The target was a YwqK family antitoxin from a Chromobacterium toxin-antitoxin system.

Target sequence: MLRVDEGELDYSVERICIYAGAPFSGVAYEEIKDVLISETMYVDGLLDGTVNIWYSSGKPFKEESYRRNYFHGCCVEWFEHGGVKITCSYECGILIERKEWDVKGGLISEYGLTPSAEGYELLEIRRHMWSEGRL

Starting minibinder: MKKKFKKHLDLFLELFVLLRDEAPFPGTRGYKVKKAFREVVRAIDDDDSDDDEVEEKFEKFYEEVSESSFSPETKDLIDEVKELLEE

Folding the sequences together gives this model.
Amino acid sequence: MLRVDEGELDYSVERICIYAGAPFSGVAYEEIKDVLISETMYVDGLLDGTVNIWYSSGKPFKEESYRRNYFHGCCVEWFEHGGVKITCSYECGILIERKEWDVKGGLISEYGLTPSAEGYELLEIRRHMWSEGRL
Amino acid sequence: MKKKFKKHLDLFLELFVLLRDEAPFPGTRGYKVKKAFREVVRAIDDDDSDDDEVEEKFEKFYEEVSESSFSPETKDLIDEVKELLEE
Repeated sequence: MLRVDEGELDYSVERICIYAGAPFSGVAYEEIKDVLISETMYVDGLLDGTVNIWYSSGKPFKEESYRRNYFHGCCVEWFEHGGVKITCSYECGILIERKEWDVKGGLISEYGLTPSAEGYELLEIRRHMWSEGRL
Repeated sequence: MKKKFKKHLDLFLELFVLLRDEAPFPGTRGYKVKKAFREVVRAIDDDDSDDDEVEEKFEKFYEEVSESSFSPETKDLIDEVKELLEE
């Protein structure tokens, strides 16, 4: 898998990631003074797969899942001490579920998309479009 | 100036992580802020750069910041970096 420094990439106005004149497939990384800050997966110039971001200490900060530039799948954010702070689930860029905890592990927030929410109709539209869009 | 900023590299890395988190999409104003800040940190770390180069990178960074918005946490850290620049 090709792995390149984010600074060597270019982007089109449609947010297509370009490397050596062509849509990029591989992993883009950001590293400063030997501290790895992020890794981003691209397929054919689009965010596809995972994005990982670390605290400057090297501990995990976030992991996000993408499909063709949309949030799609599970996302997690951690406190620097290692405890889970936020979990999310997305489908076609639409938030399906979100939970948040305090630093001591107490649940402080929950959200779940319901059929009565405005986002639910948009999700159904996008599900239909993506089933027809032939990834 | 440069030597002072090297003592605070951890702060600058922390800010970069927050900027990366809040501006994930290329072509946005926030992404430009992140890229400008990366150039600040690279100039600070580069033994061959001088104070004029570092100052030039900071000027560009704050120009980009003026056109963007961020979370309170990120804004606070940007202000902390600004205080270090100002004597």

Every structure and binding outcome described here came from computation, and none was tested by experiment.

The first trial made the replacements R20→Y + D21→E in the binder's first helix. R20 had formed a salt bridge with target E30, hydrogen-bonded to T40 and lain against S38 and I53, while D21 had rested on target F61 and paired with K62. The variant underperformed the starting design by a wide margin in silico and was discarded. It could not be placed reliably on the target. Losing arginine's charge beside E30 was a plausible cause, although the two replacements could not be separated.

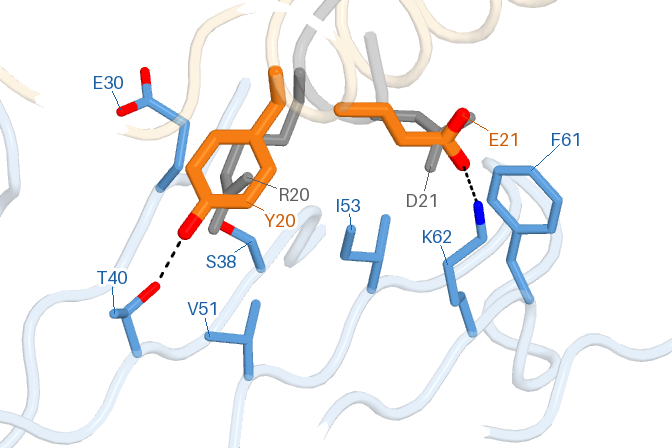
R20→Y + D21→E near target E30, T40 and K62, with old side chains in gray, new ones in orange and target residues in blue. These views use one predicted model apiece and draw its polar contacts as dashes; a bond that most other predictions lack is treated as absent in the text.

The second trial, P24→H + F25→L, altered the loop after that helix. Binder P24 had made no consistent contact, and F25 had leaned on target R15 and L47. The modelled interface improved, and this variant became the current lead. H24 reached target F71, and L25 settled against N69. Nearby, binder P26 gained contact with target Y42 and L47, and binder R20 added a hydrogen bond to S38, though binder L13 left V35. The pair may have seated the loop better, but neither replacement could be credited alone.

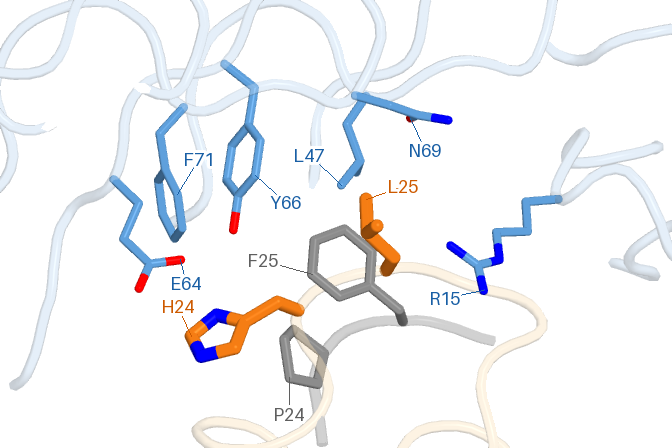
P24→H + F25→L among target R15, L47, N69 and F71.

Next came L13→Q + V17→I, in the first helix. L13 had touched target I32 and S56, and V17 had touched I37 and F61. By the model, this variant was less likely to bind than the current lead. I17 kept valine's partners and added target Y55 and S56, but Q13 retained only S56. A polar amide probably suited the nonpolar I32 less well than leucine, though the bulkier I17 may also have contributed.

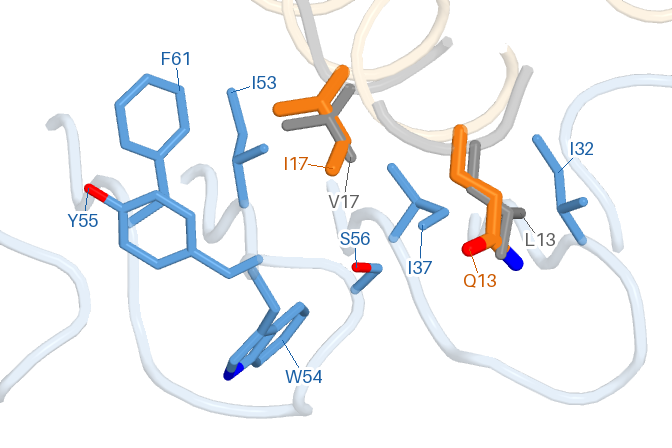
L13→Q + V17→I beside target I32, I37, S56 and F61.

In the fourth trial, R20→K + R38→N, the binder gave up two arginines. R20 had bridged to target E30 and hydrogen-bonded to S38 and T40, whereas R38, in the second helix, had only grazed D5, G7 and E30. The pair was expected to reduce affinity sharply. K20 formed salt bridges with target E6 and E30, and N38 hydrogen-bonded to E30, but the bond to S38 disappeared and binder P26 left Y42 and L47. The new polar contacts apparently did not make up for those losses.

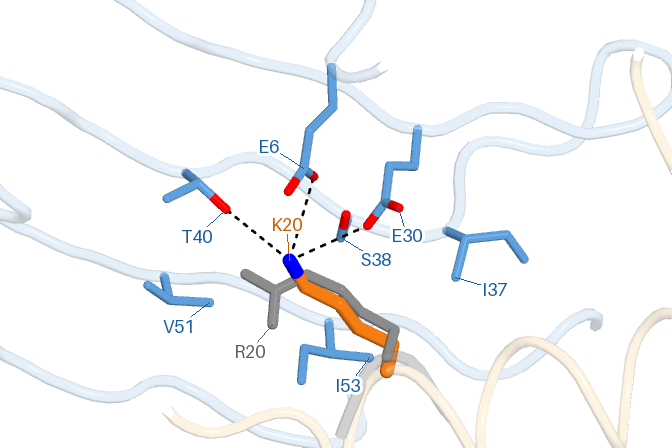
R20→K with target E6, E30, S38 and T40.

The fifth trial combined H24→N + K34→V. H24 had lain on target F71, and K34, in the second helix, had formed salt bridges with E6 and E30. The variant performed about equally in silico, so the current lead was retained. N24 merely brushed target L47 and Y66, V34 scarcely reached E30, and binder R20 also lost its salt bridge to E30. The contacts did not explain this tolerance, but neither H24 nor K34 appeared indispensable.

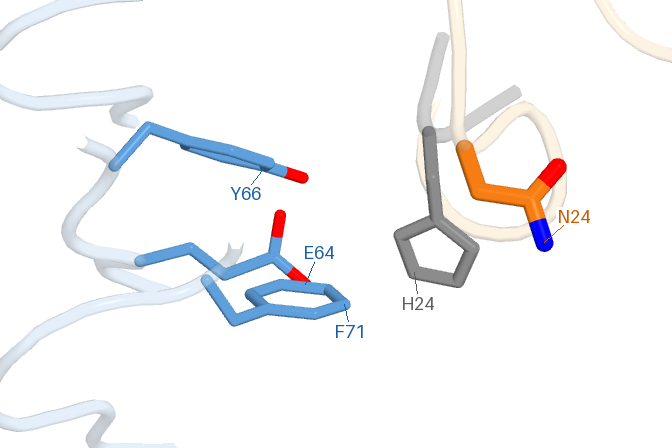
H24→N near target E64, Y66 and F71.

R20→K was then made alone, exchanging the arginine that engaged target E30, S38, T40 and I53 for another cation. The modelled interface deteriorated, though less than when R38→N was included. Lysine again paired with target E6 and E30 without hydrogen-bonding to S38, and binder P26 again left Y42 and L47. Charge alone thus seemed insufficient: arginine's flat guanidinium group, which donates hydrogen bonds in several directions, probably fitted this site better than a single amine.

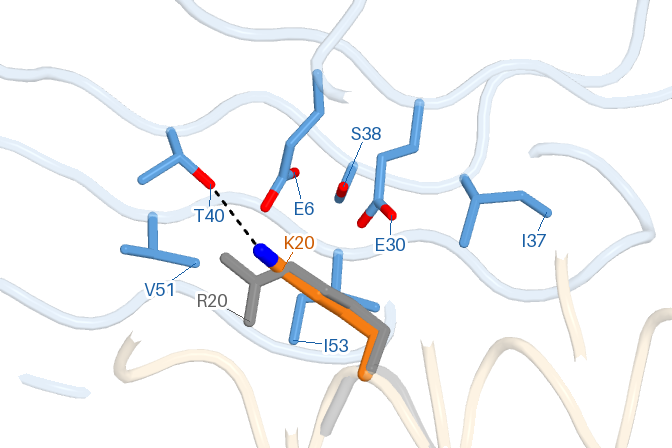
R20→K beside target E6, E30, T40 and I53.

The seventh trial, R20→E + H24→Y, replaced both the binder's arginine facing target E30 and its histidine on F71. The result was far less likely to bind, by the model. Y24 hydrogen-bonded to target E64 and Y66, and E20 kept a bond to S38, but its carboxylate now sat close to that of E30. Repulsion in place of a salt bridge was the likeliest explanation, and it left the value of Y24 unknown.

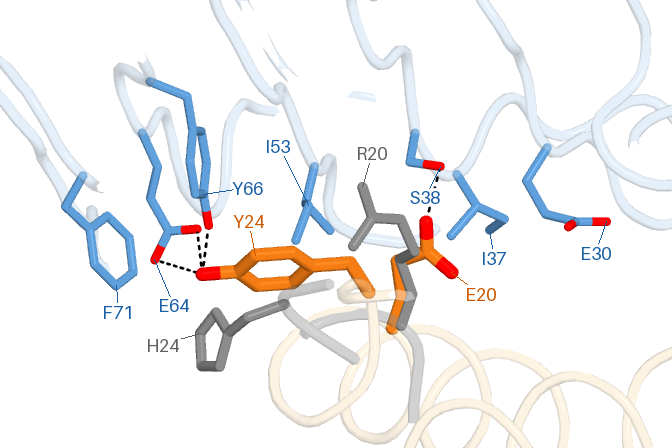
R20→E + H24→Y with target E30, S38, E64 and Y66.

P26→I changed a binder loop residue that had nestled against target Y11, Y42 and L47. This variant fell far short of the current lead in silico. I26 found no lasting contact, and the whole binder shifted, with its L13 leaving target I32 and its V17 leaving I37. Since isoleucine is also nonpolar, proline's compact ring and restrained backbone were probably what had held the loop in place.

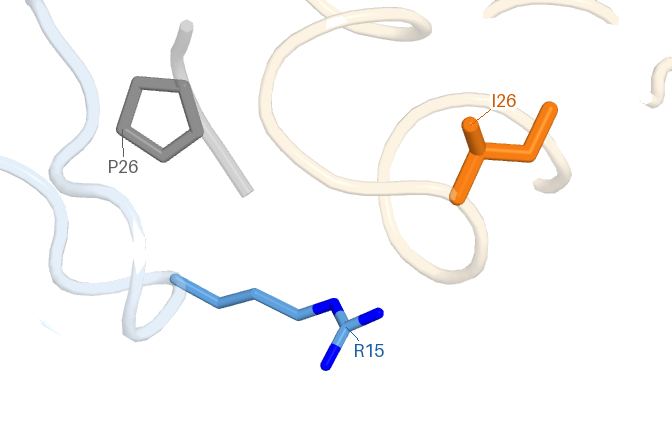
P26→I near target R15, with the old binder superposed on the new pose.

The ninth trial made one replacement in each helix, D21→E + D45→V. D21 had touched target F61 and paired with K62, close to the like-charged E64, while D45 had formed a salt bridge with K33. A large reduction in affinity was expected. E21 preserved the contacts with F61 and K62 but approached another target acid, E77, and V45 touched K33 without complementing its charge. The missing salt bridge may have been responsible, although D21→E had now appeared in two strongly disfavored pairs.

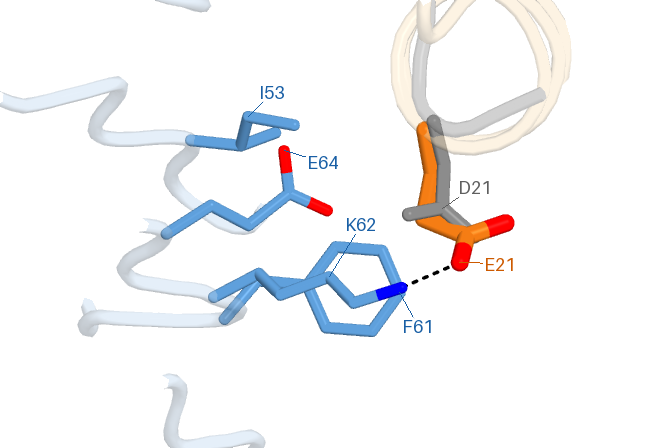
D21→E among target F61, K62 and E64.

Y31→F removed a hydroxyl from the binder's second helix, where tyrosine had both touched and hydrogen-bonded to target E6 and Y11. The modelled interface was essentially as good as before, and the current lead stood. F31 lost the hydrogen bonds but still lay against Y11, which suggested that those bonds added little.

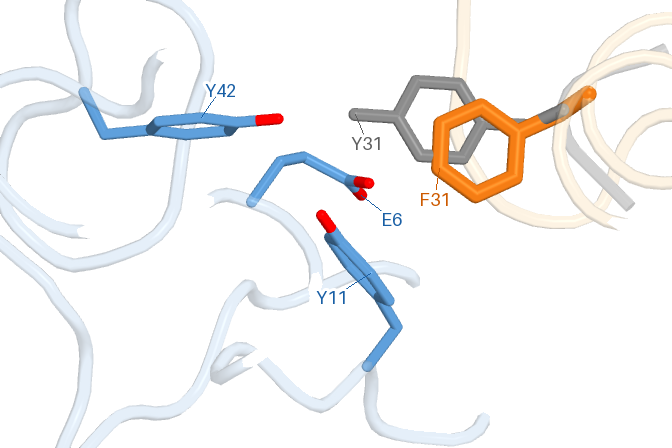
Y31→F beside target E6, Y11 and Y42.

In the eleventh trial, L13→N replaced the binder leucine that had rested on target I32 and S56. The model rated this variant much less likely to bind and gave it no dependable pose. Asparagine is polar and poorly suited to covering an isoleucine. Together with the earlier glutamine variant, this pointed to a need for a hydrophobic side chain at position 13.

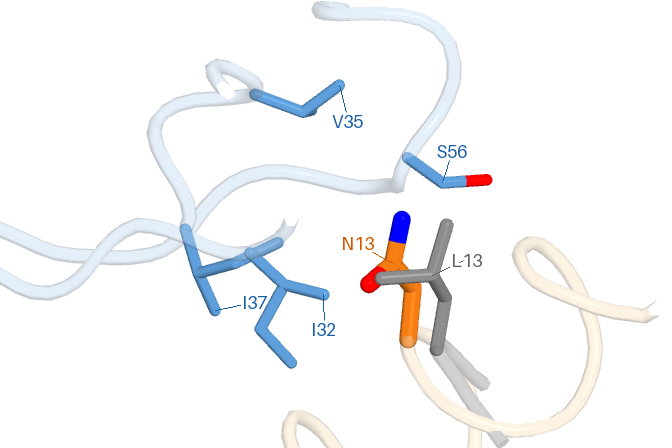
L13→N with target I32, V35, I37 and S56.

G27→Y + T28→W placed two aromatic residues in the binder's loop, where G27 had only skimmed target Y11 and T28 had hardly reached R15. The variant underperformed severely in silico, and no convincing complex emerged. The large rings may have crowded the target, or the loop may have needed a backbone conformation that glycine adopts easily.

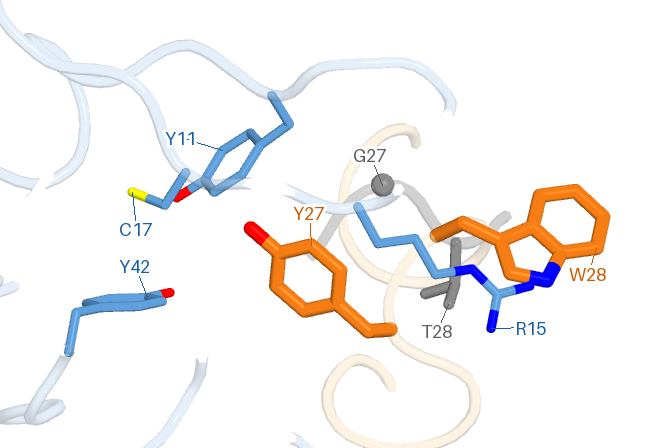
G27→Y + T28→W near target Y11, R15 and Y42, with the variant superposed on the earlier design's pose.

The thirteenth trial, T28→Y + R42→N, also involved peripheral binder residues: T28 lay at the edge of target R15, and R42, in the second helix, grazed D5 and G7. These replacements were expected to reduce affinity greatly, and the binder's placement was again uncertain. Such faint original contacts could not explain the result. Bulk at position 28 was a feature shared with the preceding trial, but it was not tested alone.

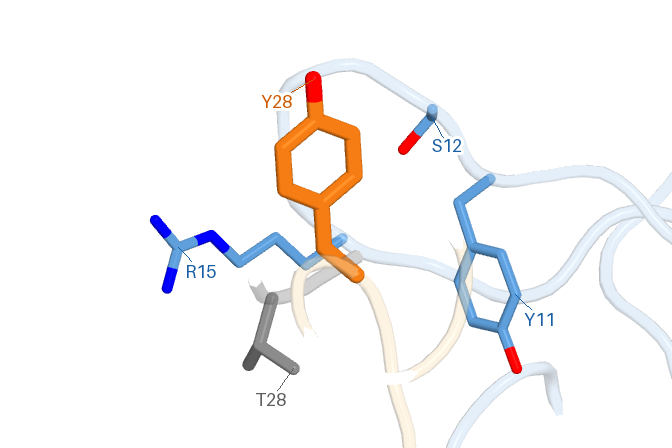
T28→Y beside target Y11, S12 and R15.

F16→L + T28→R followed. In the first helix, F16 had spanned target E30, I32 and I37, whereas T28 had had only its marginal contact with R15. The modelled interface deteriorated markedly. L16 kept only E30, R28 found no steady partner, and the binder moved, separating its V17 from target I37 and breaking the salt bridge between its R20 and E30. Leucine may have been too small to cover the two isoleucines, though another long side chain at position 28 could equally have disturbed the fit.

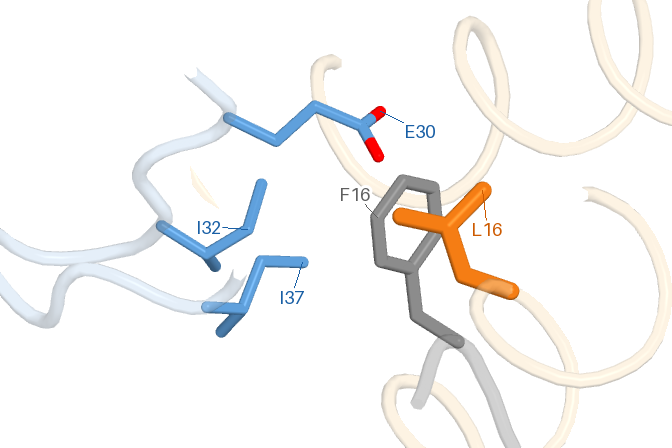
F16→L with target E30, I32 and I37.

The fifteenth trial, Y31→L, returned to the binder tyrosine that engaged target E6 and Y11. By the model, binding became far less likely. L31 still touched Y11, but the hydrogen bonds were gone and binder P26 lost target Y42. Because phenylalanine had been tolerated without those bonds, the aromatic ring appeared to be the important feature, perhaps lying against Y11 and supporting the adjacent loop.

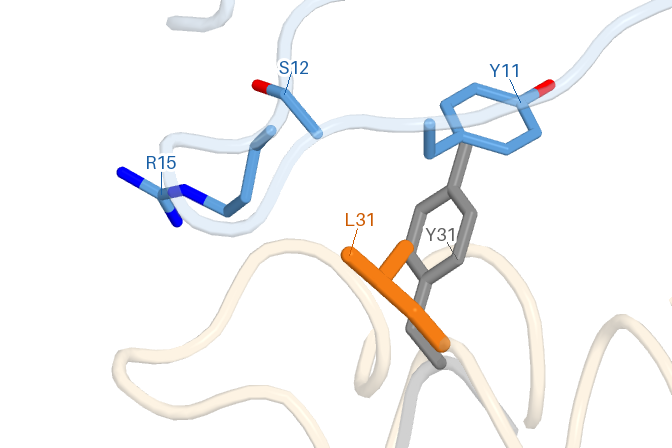
Y31→L near target Y11, S12 and R15, with the old binder superposed on the new pose.

F16→Y + R20→Y introduced two tyrosines into the first helix. F16 had covered target E30, I32 and I37, and R20 had bonded to E30, S38 and T40. The pair greatly underperformed the current lead in silico, yielding no trustworthy pose. As in the first trial, tyrosine could not supply arginine's charge, which may have been enough to explain the result. The effect of the hydroxyl at position 16 remained unresolved.

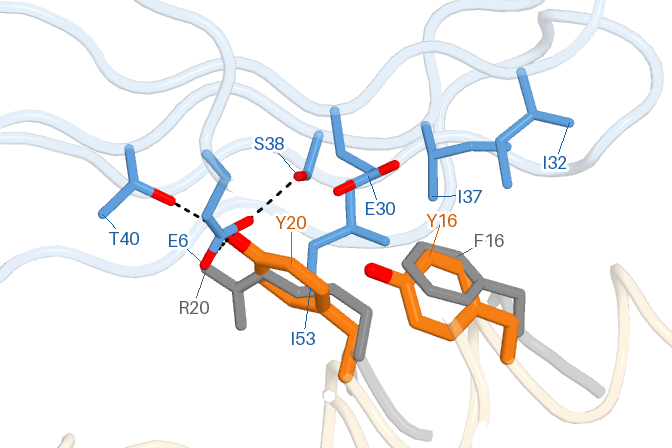
F16→Y + R20→Y among target E30, I32, I37 and T40.

V41→I lengthened a side chain in the binder's second helix that had touched target I32. This replacement was expected to enhance affinity, and the variant became the current lead. I41 remained on I32, binder L13 regained target V35, and binder R38 hydrogen-bonded to the backbone of target E31. Binder R20 lost its bond to S38, and P26 left L47. The extra carbon probably filled the space around I32 more closely, outweighing these losses.

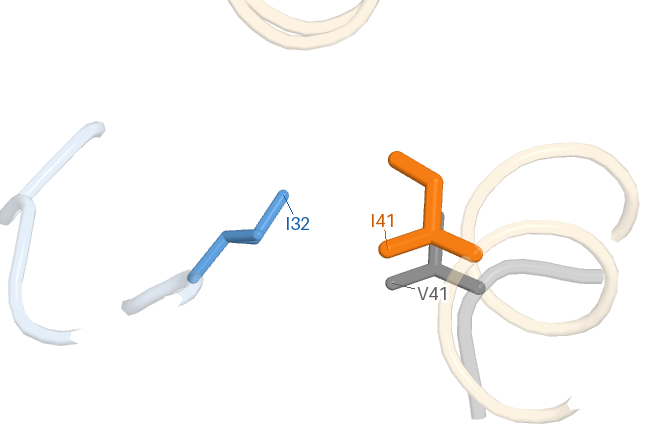
V41→I against target I32.

The best design overall carried P24→H + F25→L + V41→I. It far outperformed the starting design in silico, and its interface was predicted with confidence.

Final minibinder: MKKKFKKHLDLFLELFVLLRDEAHLPGTRGYKVKKAFREVIRAIDDDDSDDDEVEEKFEKFYEEVSESSFSPETKDLIDEVKELLEE

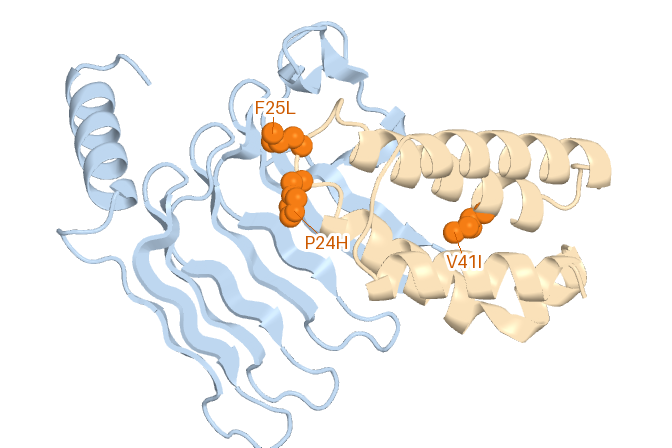
The final complex, with the target in pale blue, the binder in pale orange and the side chains that differ from the start as orange spheres.

The predictions favored a binder that covered the nonpolar patch on the target's strands, formed by I32, V35, I37 and F61, using L13, F16, V17 and I41. Support was most direct for leucine over a polar amide at position 13 and isoleucine over valine at 41. Beside this patch, binder position 20 favored arginine, facing target E30, S38 and T40. Lysine was a poorer substitute, and variants with tyrosine or glutamate there fared much worse. Aspartates at binder positions 21 and 45 complemented target K62 and K33, although their importance was tested only in combination.

Around target Y11 and Y42, the model preferred proline at binder position 26 and an aromatic ring, tyrosine or phenylalanine, at 31. H24 and L25 were favored as a pair, with the leucine finally resting on target L47 and N69, while positions 24 and 34 tolerated joint replacement. The predictions argued against a polar residue at 13, a negative charge facing target E30, and loss of the proline at 26 or the ring at 31. Less certainly, they also disfavored a smaller side chain at 16 and bulky ones at 27 and 28.